# Nanobody variants against a Microbacteriaceae HNH domain-containing protein

The nanobody covers a largely helical face of its target, an HNH domain-containing protein from Microbacteriaceae. Nonpolar side chains run along one helix, with polar residues at either end and a short helix and loops nearby. All structures and binding effects here come from calculation, not experiment.

Target sequence: MAGRDKSTKARQFRADMKAIWQAINQACGICGQATIDWDAPPNQPDSFELDHIHPLVRRPDLEFEPSNVRPSHHRCNRSRGAGRPMAVVGETSEAW

Starting nanobody: QVQLVESGGGVVQAGGSLRLSCAASGSFLSNQIVAWYRQAPGNVRRLVAAISGRDGSTNYEDSVRGRFTISRDNAENTVSLQMNSLKPEDTAIYYCNVYEKRNGLLSLLHSWGQGTQVTVSS

Predicted complex (target, then binder):
């Protein structure tokens, strides 16, 4: 598949997932808080990031699997990438 | 695997109404979210409306709020999108899909289909 076609598919997948996560106010998959600022510009602390649970470098076959992605705060995503997985956040009760 | 059948598209004049249907072969479950999306030519697919299986709560894109109504009929295993006061800007291919939520993660129950065309003439 040409790189442009894959880039278009990646953009569409991100948009589809962001839209449904925003509609249900999905909690950050890293810290568990439902405080993502869905309208913020990129690279703000609370701005939305799409996080691949199994990284693309290890599992490129899961790039477009909804069950392999979660929304996160930019700050939480940056913190996780700095080396250590975040500890399991305490039990979060969120609506289905 | 839930199988979904989209229907109800067509051509209408501005101000008209259409009712789209998303029919499943099995029951919709409480951990599922049914969503309608649309894609106009040259644009990304965008969410139009979603309905939660848990409590029936709904969410709408701002441009359709007050004009479109998503509803679920569990007896008929359908989710409908009633579209009133249609505008030329609503012209798009409309898609439905179902997400299942488990352990804070969503999974899609089927691949994106062909959709159903809605065309609103001015």
């Amino acid at each position: 598949m040409a790189g442009r076609d894959k880039s278009t598919k990646a953009r569409q997948f991100r948009a589809d997932m962001k839209a449904i996560w925003q509609a249900i106010n999905q909690a950050c998959g890293i810290c568990g808080q439902a405080t993502i600022d869905w309208d913020a510009p990129p690279n703000q602390p609370d701005s939305f990031e799409l996080d691949h649970i199994h990284p693309l470098v290890r599992r490129p076959d899961l790039e477009f699997e909804p069950s392999n992605v979660r929304p996160s705060h930019h700050r939480c995503n940056r913190s996780r990438g700095a080396g250590r997985p975040m500890a399991v956040v305490g039990e979060t009760s969120e609506a289905w | 695997q839930v199988q979904l059948v989209e229907s109800g598209g067509g051509v209408v004049q501005a101000g008209g109404s259409l009712r789209l249907s998303c029919a499943a072969s099995g029951s919709f479950l409480s951990n599922q979210i049914v969503a309608w999306y649309r894609q106009a030519p040259g644009n990304v697919r965008r969410l139009v409306a979603a309905i939660s299986g848990r409590d029936g709560s709904t969410n709408y894109e701002d441009s359709v709020r007050g004009r479109f109504t998503i509803s679920r009929d569990n007896a008929e295993n359908t989710v409908s999108l009633q579209m009133n006061s249609l505008k030329p800007e609503d012209t798009a291919i409309y898609y439905c899909n179902v997400y299942e939520k488990r352990n804070g993660l969503l999974s899609l129950l089927h691949s994106w289909g062909q959709g159903t065309q809605v065309t609103v003439s001015s």

Residues are numbered sequentially along each chain, not by an antibody scheme. Substitutions are always in the binder. Each variant is built from and compared with the reference, the best design so far, which is initially the starting nanobody.

## Variant 1

Ser30Asn/Ser52Thr/Leu106Val is predicted to weaken binding. In the reference, CDR3 residue Leu106 packs against target Ile20, Trp21 and Ile24 and forms a backbone hydrogen bond with target Ser67. Binder Ser30 has no steady contact, and Ser52 only grazes target Trp96. The variant cannot be placed reliably, but the shorter valine may fill the nonpolar patch less well.

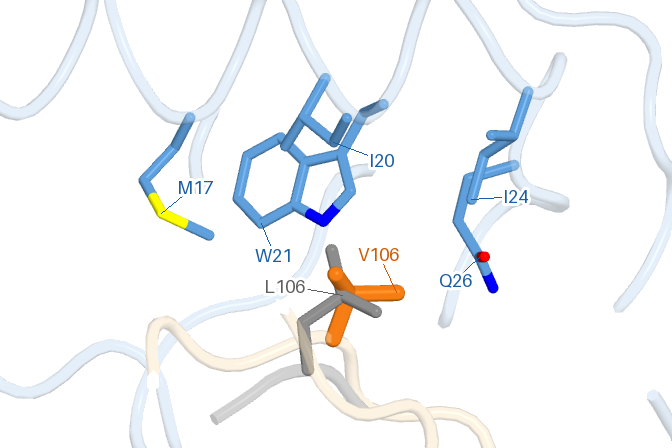
Leu106Val near target Ile20, Trp21 and Ile24, with the old side chain gray, the new one orange and target residues blue. Here and below, any dashes link polar atoms that lie close in one sampled model; some don't hold up in repeat predictions, and the text doesn't count them.

## Variant 2

Ser30Pro/Ala35Lys/Leu108Val is predicted to weaken binding sharply. Binder Ala35 lightly touches target Ile20, and Leu108 lightly touches target Pro66. No dependable pose emerges. A long, charged lysine beside the isoleucine is a plausible cause, though proline could also distort CDR1.

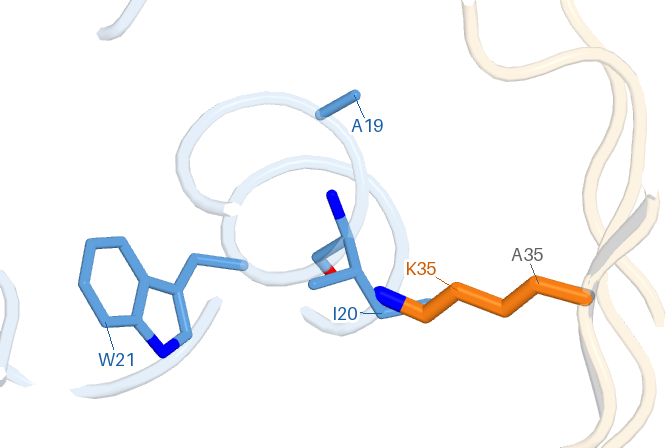
Ala35Lys laid onto the reference pose, near target Ala19, Ile20 and Trp21.

## Variant 3

With Ser30Asn/Tyr99Lys/Leu105Gly, predicted binding is much weaker. In the reference CDR3, Tyr99 rests on target Ile20 and Leu105 on target Ile53. The variant's placement is uncertain, but trading a ring for a charge and removing the leucine side chain probably sacrifices nonpolar packing at both sites.

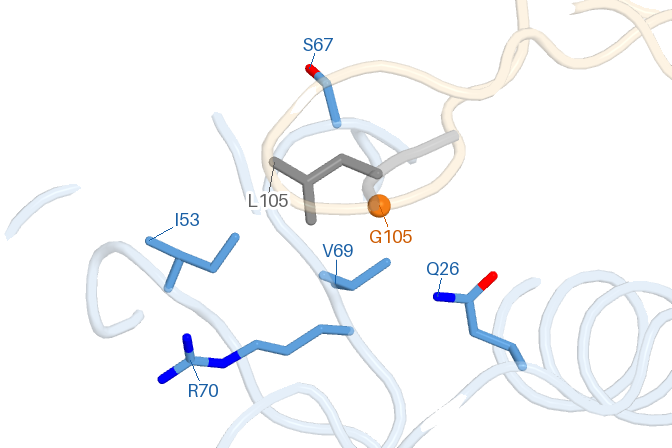
Leu105Gly laid onto the reference pose, near target Ile53, Ser67 and Val69.

## Variant 4

Ile33Arg/Arg54Gln/Leu106Pro is expected to weaken binding greatly. Binder Ile33 normally packs on target Ile24, and Arg54 on target Trp96. With no trustworthy pose, the causes are inferred: arginine brings charge to a nonpolar contact, and proline at 106 restricts a backbone that hydrogen-bonds to target Ser67.

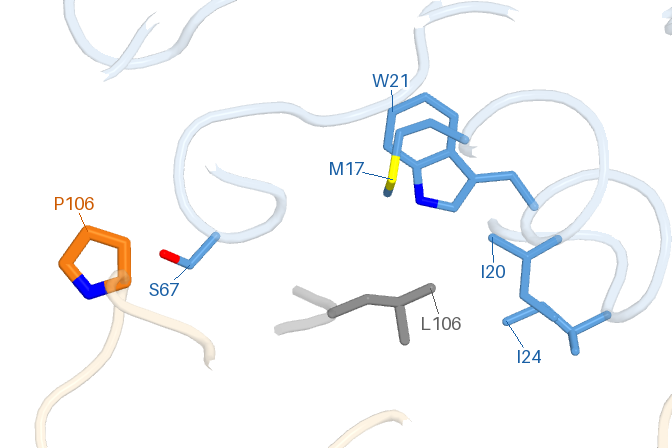
Leu106Pro laid onto the reference pose, near target Ile20, Trp21 and Ser67.

## Variant 5

Arg54Ser/Lys101Leu/Leu108Ala is predicted to strengthen binding greatly, and it becomes the reference. The substituted positions themselves lose contacts. Binder residue 54 leaves target Trp96, and residue 108 leaves target Pro66. Binder Lys101 had a hydrogen bond to target Gln26 and a salt bridge to target Glu94, whereas Leu101 only brushes target Ile24 and Gln26.

The pose also shifts. Framework Val44 and Arg46 take over from Arg45 in packing on target Gln12, and Arg45 loses its backbone hydrogen bond there. The Leu47 backbone gains a hydrogen bond to target Asp16, while binder Tyr37 loses its bond to that residue's backbone. The gain may come from this reseating, but no single substitution can be credited.

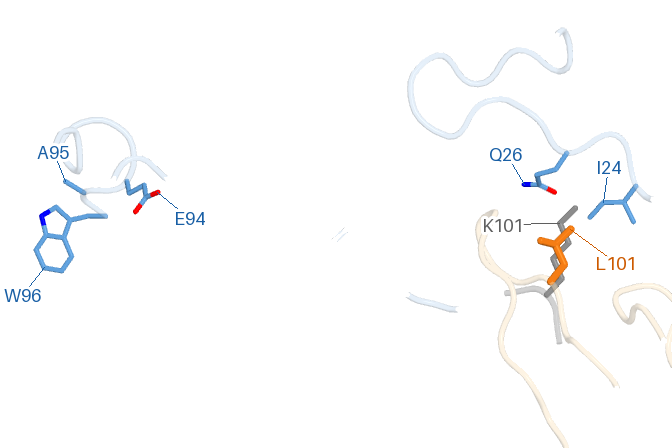
Lys101Leu near target Ile24, Gln26 and Glu94.

## Variant 6

Ile33Val/Asn59Gln/Leu106Asn weakens predicted binding substantially. In a shifted pose, binder Val33 packs on target Ile20 and Ala23 as well as Ile24. However, binder Gln59 loses the asparagine's hydrogen bond to the target Ala19 backbone and only skims the helix. Binder Asn106 gives up packing on target Ile20 and Trp21 and the backbone bond to Ser67, drifting toward target Gln26, Cys28 and Gly29.

New contacts, including a salt bridge from binder Arg46 to target Asp16, apparently do not compensate. A polar amide at 106 seems poorly suited to the patch that leucine covers.

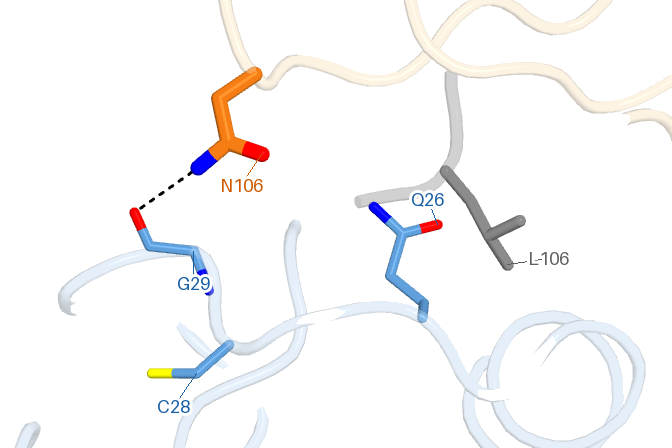
Leu106Asn near target Gln26, Cys28 and Gly29, with the old binder laid onto the new pose.

## Variant 7

A large drop in predicted binding follows Ser52Asp/Leu105Asp/Leu106Tyr. In the reference, binder Ser52 grazes target Ile24 and Leu105 packs on target Ile53, so both aspartates would put charge beside nonpolar side chains. Tyrosine may also be too bulky for the site of Leu106. The pose is too uncertain to separate these possibilities.

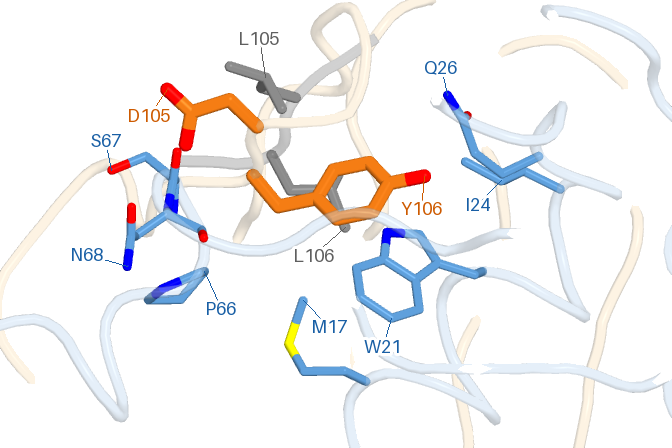
Leu106Tyr and Leu105Asp laid onto the reference pose, near target Trp21, Ile24 and Ser67.

## Variant 8

Ala50Tyr/Ser52Phe/Leu106Val is predicted to weaken binding markedly. In CDR2, Ala50 just reaches target Ile20 and Ala23, and Ser52 just reaches target Ile24. No convincing complex forms in the model. Two aromatic rings may crowd the helix, while valine again shortens the side chain at 106.

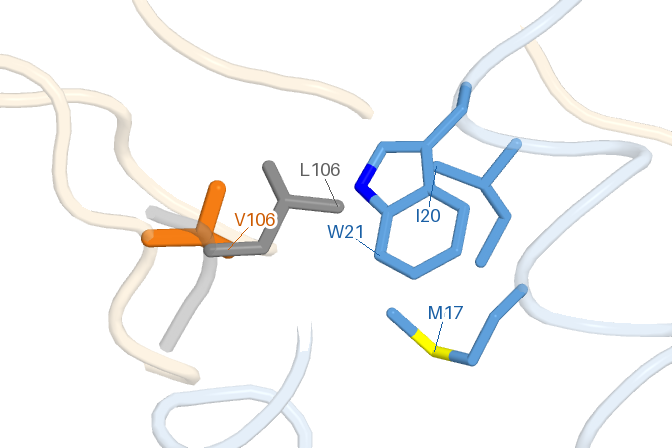
Leu106Val laid onto the reference pose, near target Met17, Ile20 and Trp21.

## Variant 9

For Ala50Met/Leu101Gln/Leu106Trp, computed binding is far weaker. Binder residues 50 and 101 make only light contacts in the reference, whereas Leu106 sits against target Ile20 and Trp21. The new arrangement is unresolved. Methionine and tryptophan both add nonpolar bulk, which suggests that fit matters here as well as hydrophobicity.

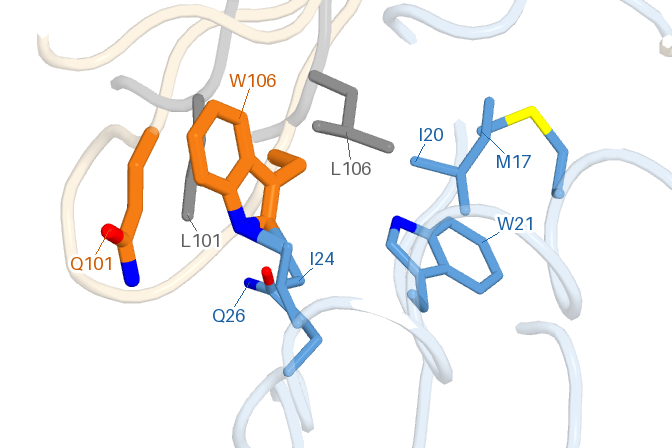
Leu106Trp and Leu101Gln near target Ile20, Trp21, Ile24 and Gln26.

## Variant 10

Ser52Asp/Tyr99His/Ser107Thr is predicted to weaken binding considerably. Binder Tyr99 spans target Ile20 and Pro66, but the smaller histidine keeps only Ile20. Binder Asp52 has no steady contact, and Thr107 grazes target Ser67 as serine did.

The pose shifts, and binder Tyr37 and Leu47 lose their respective packing and backbone bond with target Asp16. Binder Arg46 also leaves target Gln12. These losses seem to outweigh the gains, which include a salt bridge from binder Arg45 to target Asp16.

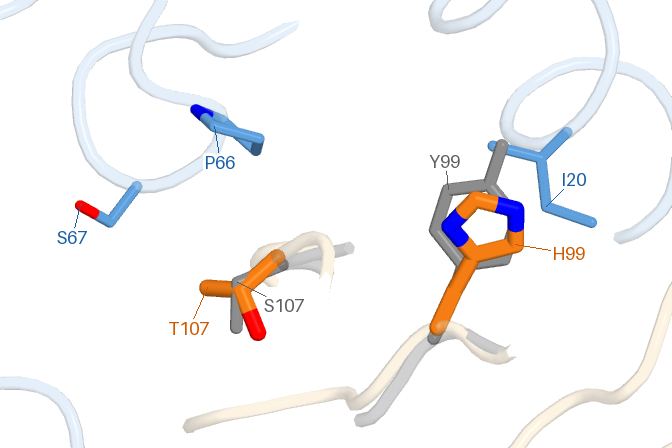
Tyr99His and Ser107Thr near target Ile20, Pro66 and Ser67, with the old binder laid onto the new pose.

## Variant 11

Thr58Ser/Tyr99Met/Leu106Tyr gives much weaker predicted binding. Binder Thr58 has only a glancing contact with target Ala23, but the other two positions both pack on target Ile20. Although the variant has no reliable pose, losing the ring at 99 and adding one at 106 could disrupt that shared packing.

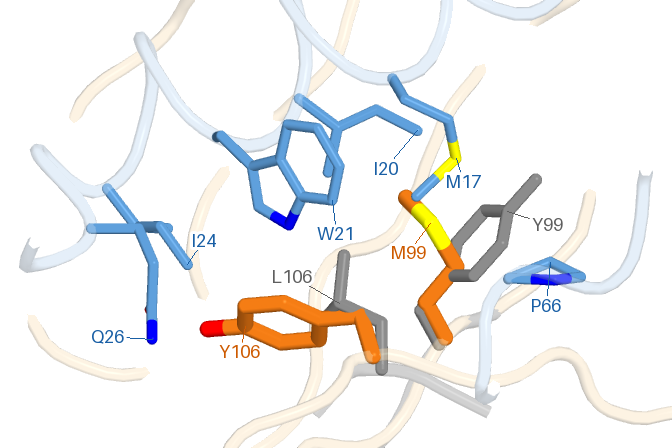
Leu106Tyr and Tyr99Met laid onto the reference pose, near target Ile20, Trp21 and Pro66.

## Variant 12

Tyr99Phe/Gly104Arg/Leu106Tyr is expected to weaken binding severely. Phenylalanine keeps the ring at 99, and arginine adds a side chain where the binder backbone hydrogen-bonds to target Gln26. The model finds no clear placement. Tyr106 is a suspect because variants 7 and 11 share it, but it is not tested alone.

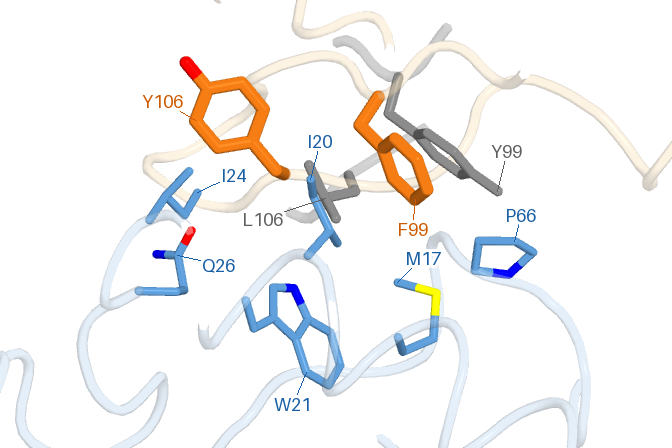
Leu106Tyr and Tyr99Phe near target Ile20, Trp21 and Pro66.

## Variant 13

Ser54Arg/Ala108Arg/His110Asn is predicted to strengthen binding, and it becomes the reference. Binder Arg108 packs on target Pro66, which alanine did not steadily touch. Arginine's long aliphatic stem can lie against a proline ring while its charge stays in water, so this contact may explain the gain, though it is not isolated. Binder residues 54 and 110 have no steady target contact before or after.

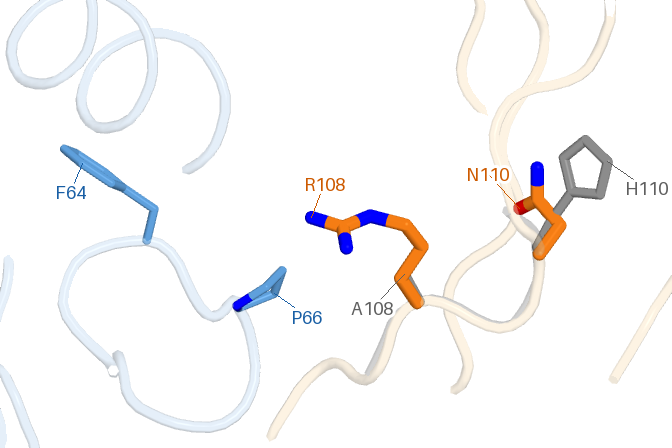
Ala108Arg and His110Asn near target Phe64 and Pro66.

## Variant 14

Phe28Leu/Leu29Pro/Asn103Asp leaves predicted binding essentially unchanged, so the reference stays. None of these CDR1 and CDR3 positions steadily touches the target in either design, which probably explains the tolerance. Binder Leu101 gains packing on target Ile24 without evident benefit.

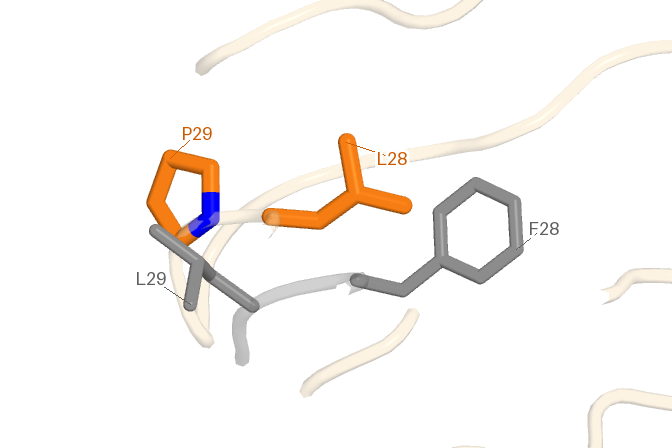
Phe28Leu and Leu29Pro, with no target residue close enough to be drawn.

## Variant 15

With Ser57Thr/Gly104Arg/Leu105Val, predicted binding is about the same, and the substitutions are not carried forward. Binder Thr57 skims target Ala23 as serine did. Binder Arg104 keeps the hydrogen bond to target Gln26, which uses the binder's backbone and evidently does not require glycine. Binder Val105 packs on target Ser67 instead of Ile53, apparently an even trade.

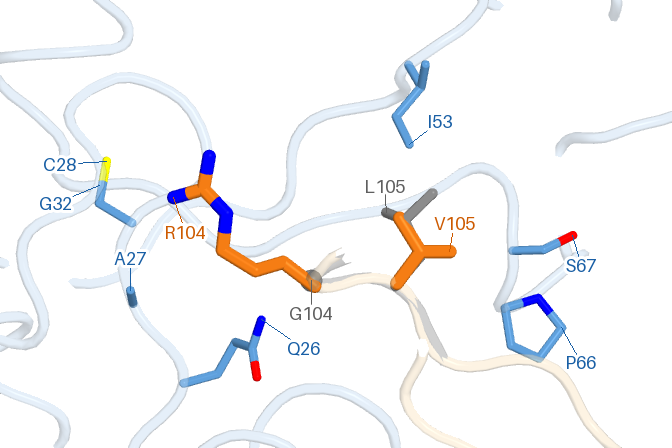
Gly104Arg and Leu105Val near target Gln26, Ile53 and Ser67.

## Variant 16

Ile33Pro/Ser107Ile/Arg108Gly is predicted to weaken binding heavily. In the reference, binder Ile33 packs on target Ile24, Ser107 grazes target Ser67, and Arg108 packs on target Pro66. The variant has no credible pose. Proline and glycine may compromise both packing contacts and alter the backbone around them.

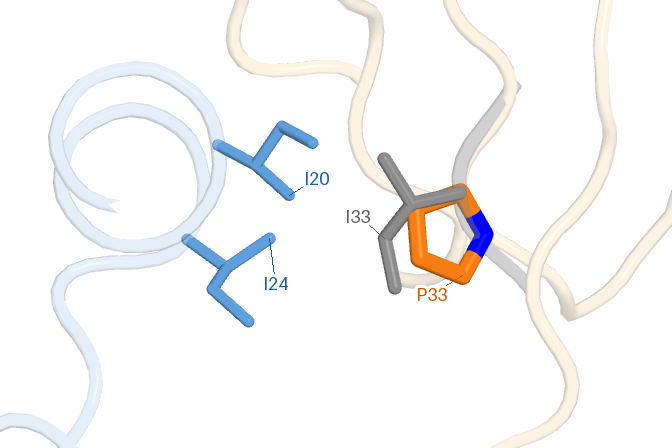
Ile33Pro laid onto the reference pose, near target Ile20 and Ile24.

## The final design

Variant 13 is the best design overall, with a confidently modelled interface and much stronger predicted binding than the start. Because position 54 returns to arginine, its net substitutions are Lys101Leu/Leu108Arg/His110Asn.

Final nanobody: QVQLVESGGGVVQAGGSLRLSCAASGSFLSNQIVAWYRQAPGNVRRLVAAISGRDGSTNYEDSVRGRFTISRDNAENTVSLQMNSLKPEDTAIYYCNVYELRNGLLSRLNSWGQGTQVTVSS

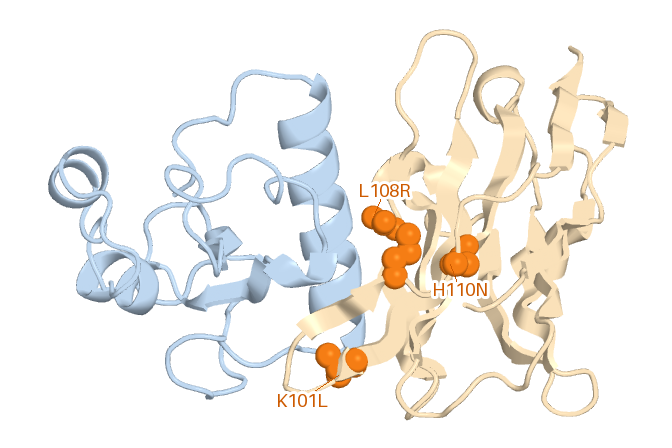
The final complex, with the target pale blue, the binder pale orange and side chains that differ from the start as orange spheres.

## What the target wants from a binder

The predictions favor close nonpolar packing along the target helix, with binder Ile33 on target Ile24 and Tyr99 across target Ile20 and Pro66. They also favor Leu106, which packs on target Ile20 and Trp21 in earlier references and keeps its backbone bond to target Ser67 in the final design. Every variant altering one of these three binder positions fares worse, although always with other substitutions present.

Around this core, the favored arrangement has framework Val44 and Arg46 on target Gln12, and Tyr37 and Leu47 on target Asp16. Binder Asn59 offers a short amide to the target Ala19 backbone, and Arg108 a long side chain to target Pro66. Binder position 104 contributes through its backbone, 105 accepts leucine or valine, and 101 does not need its original salt bridge.

The predictions argue against charge beside the target's isoleucines, large side chains at binder positions 35, 50 and 52, proline at 33, and smaller, polar or aromatic replacements for Leu106.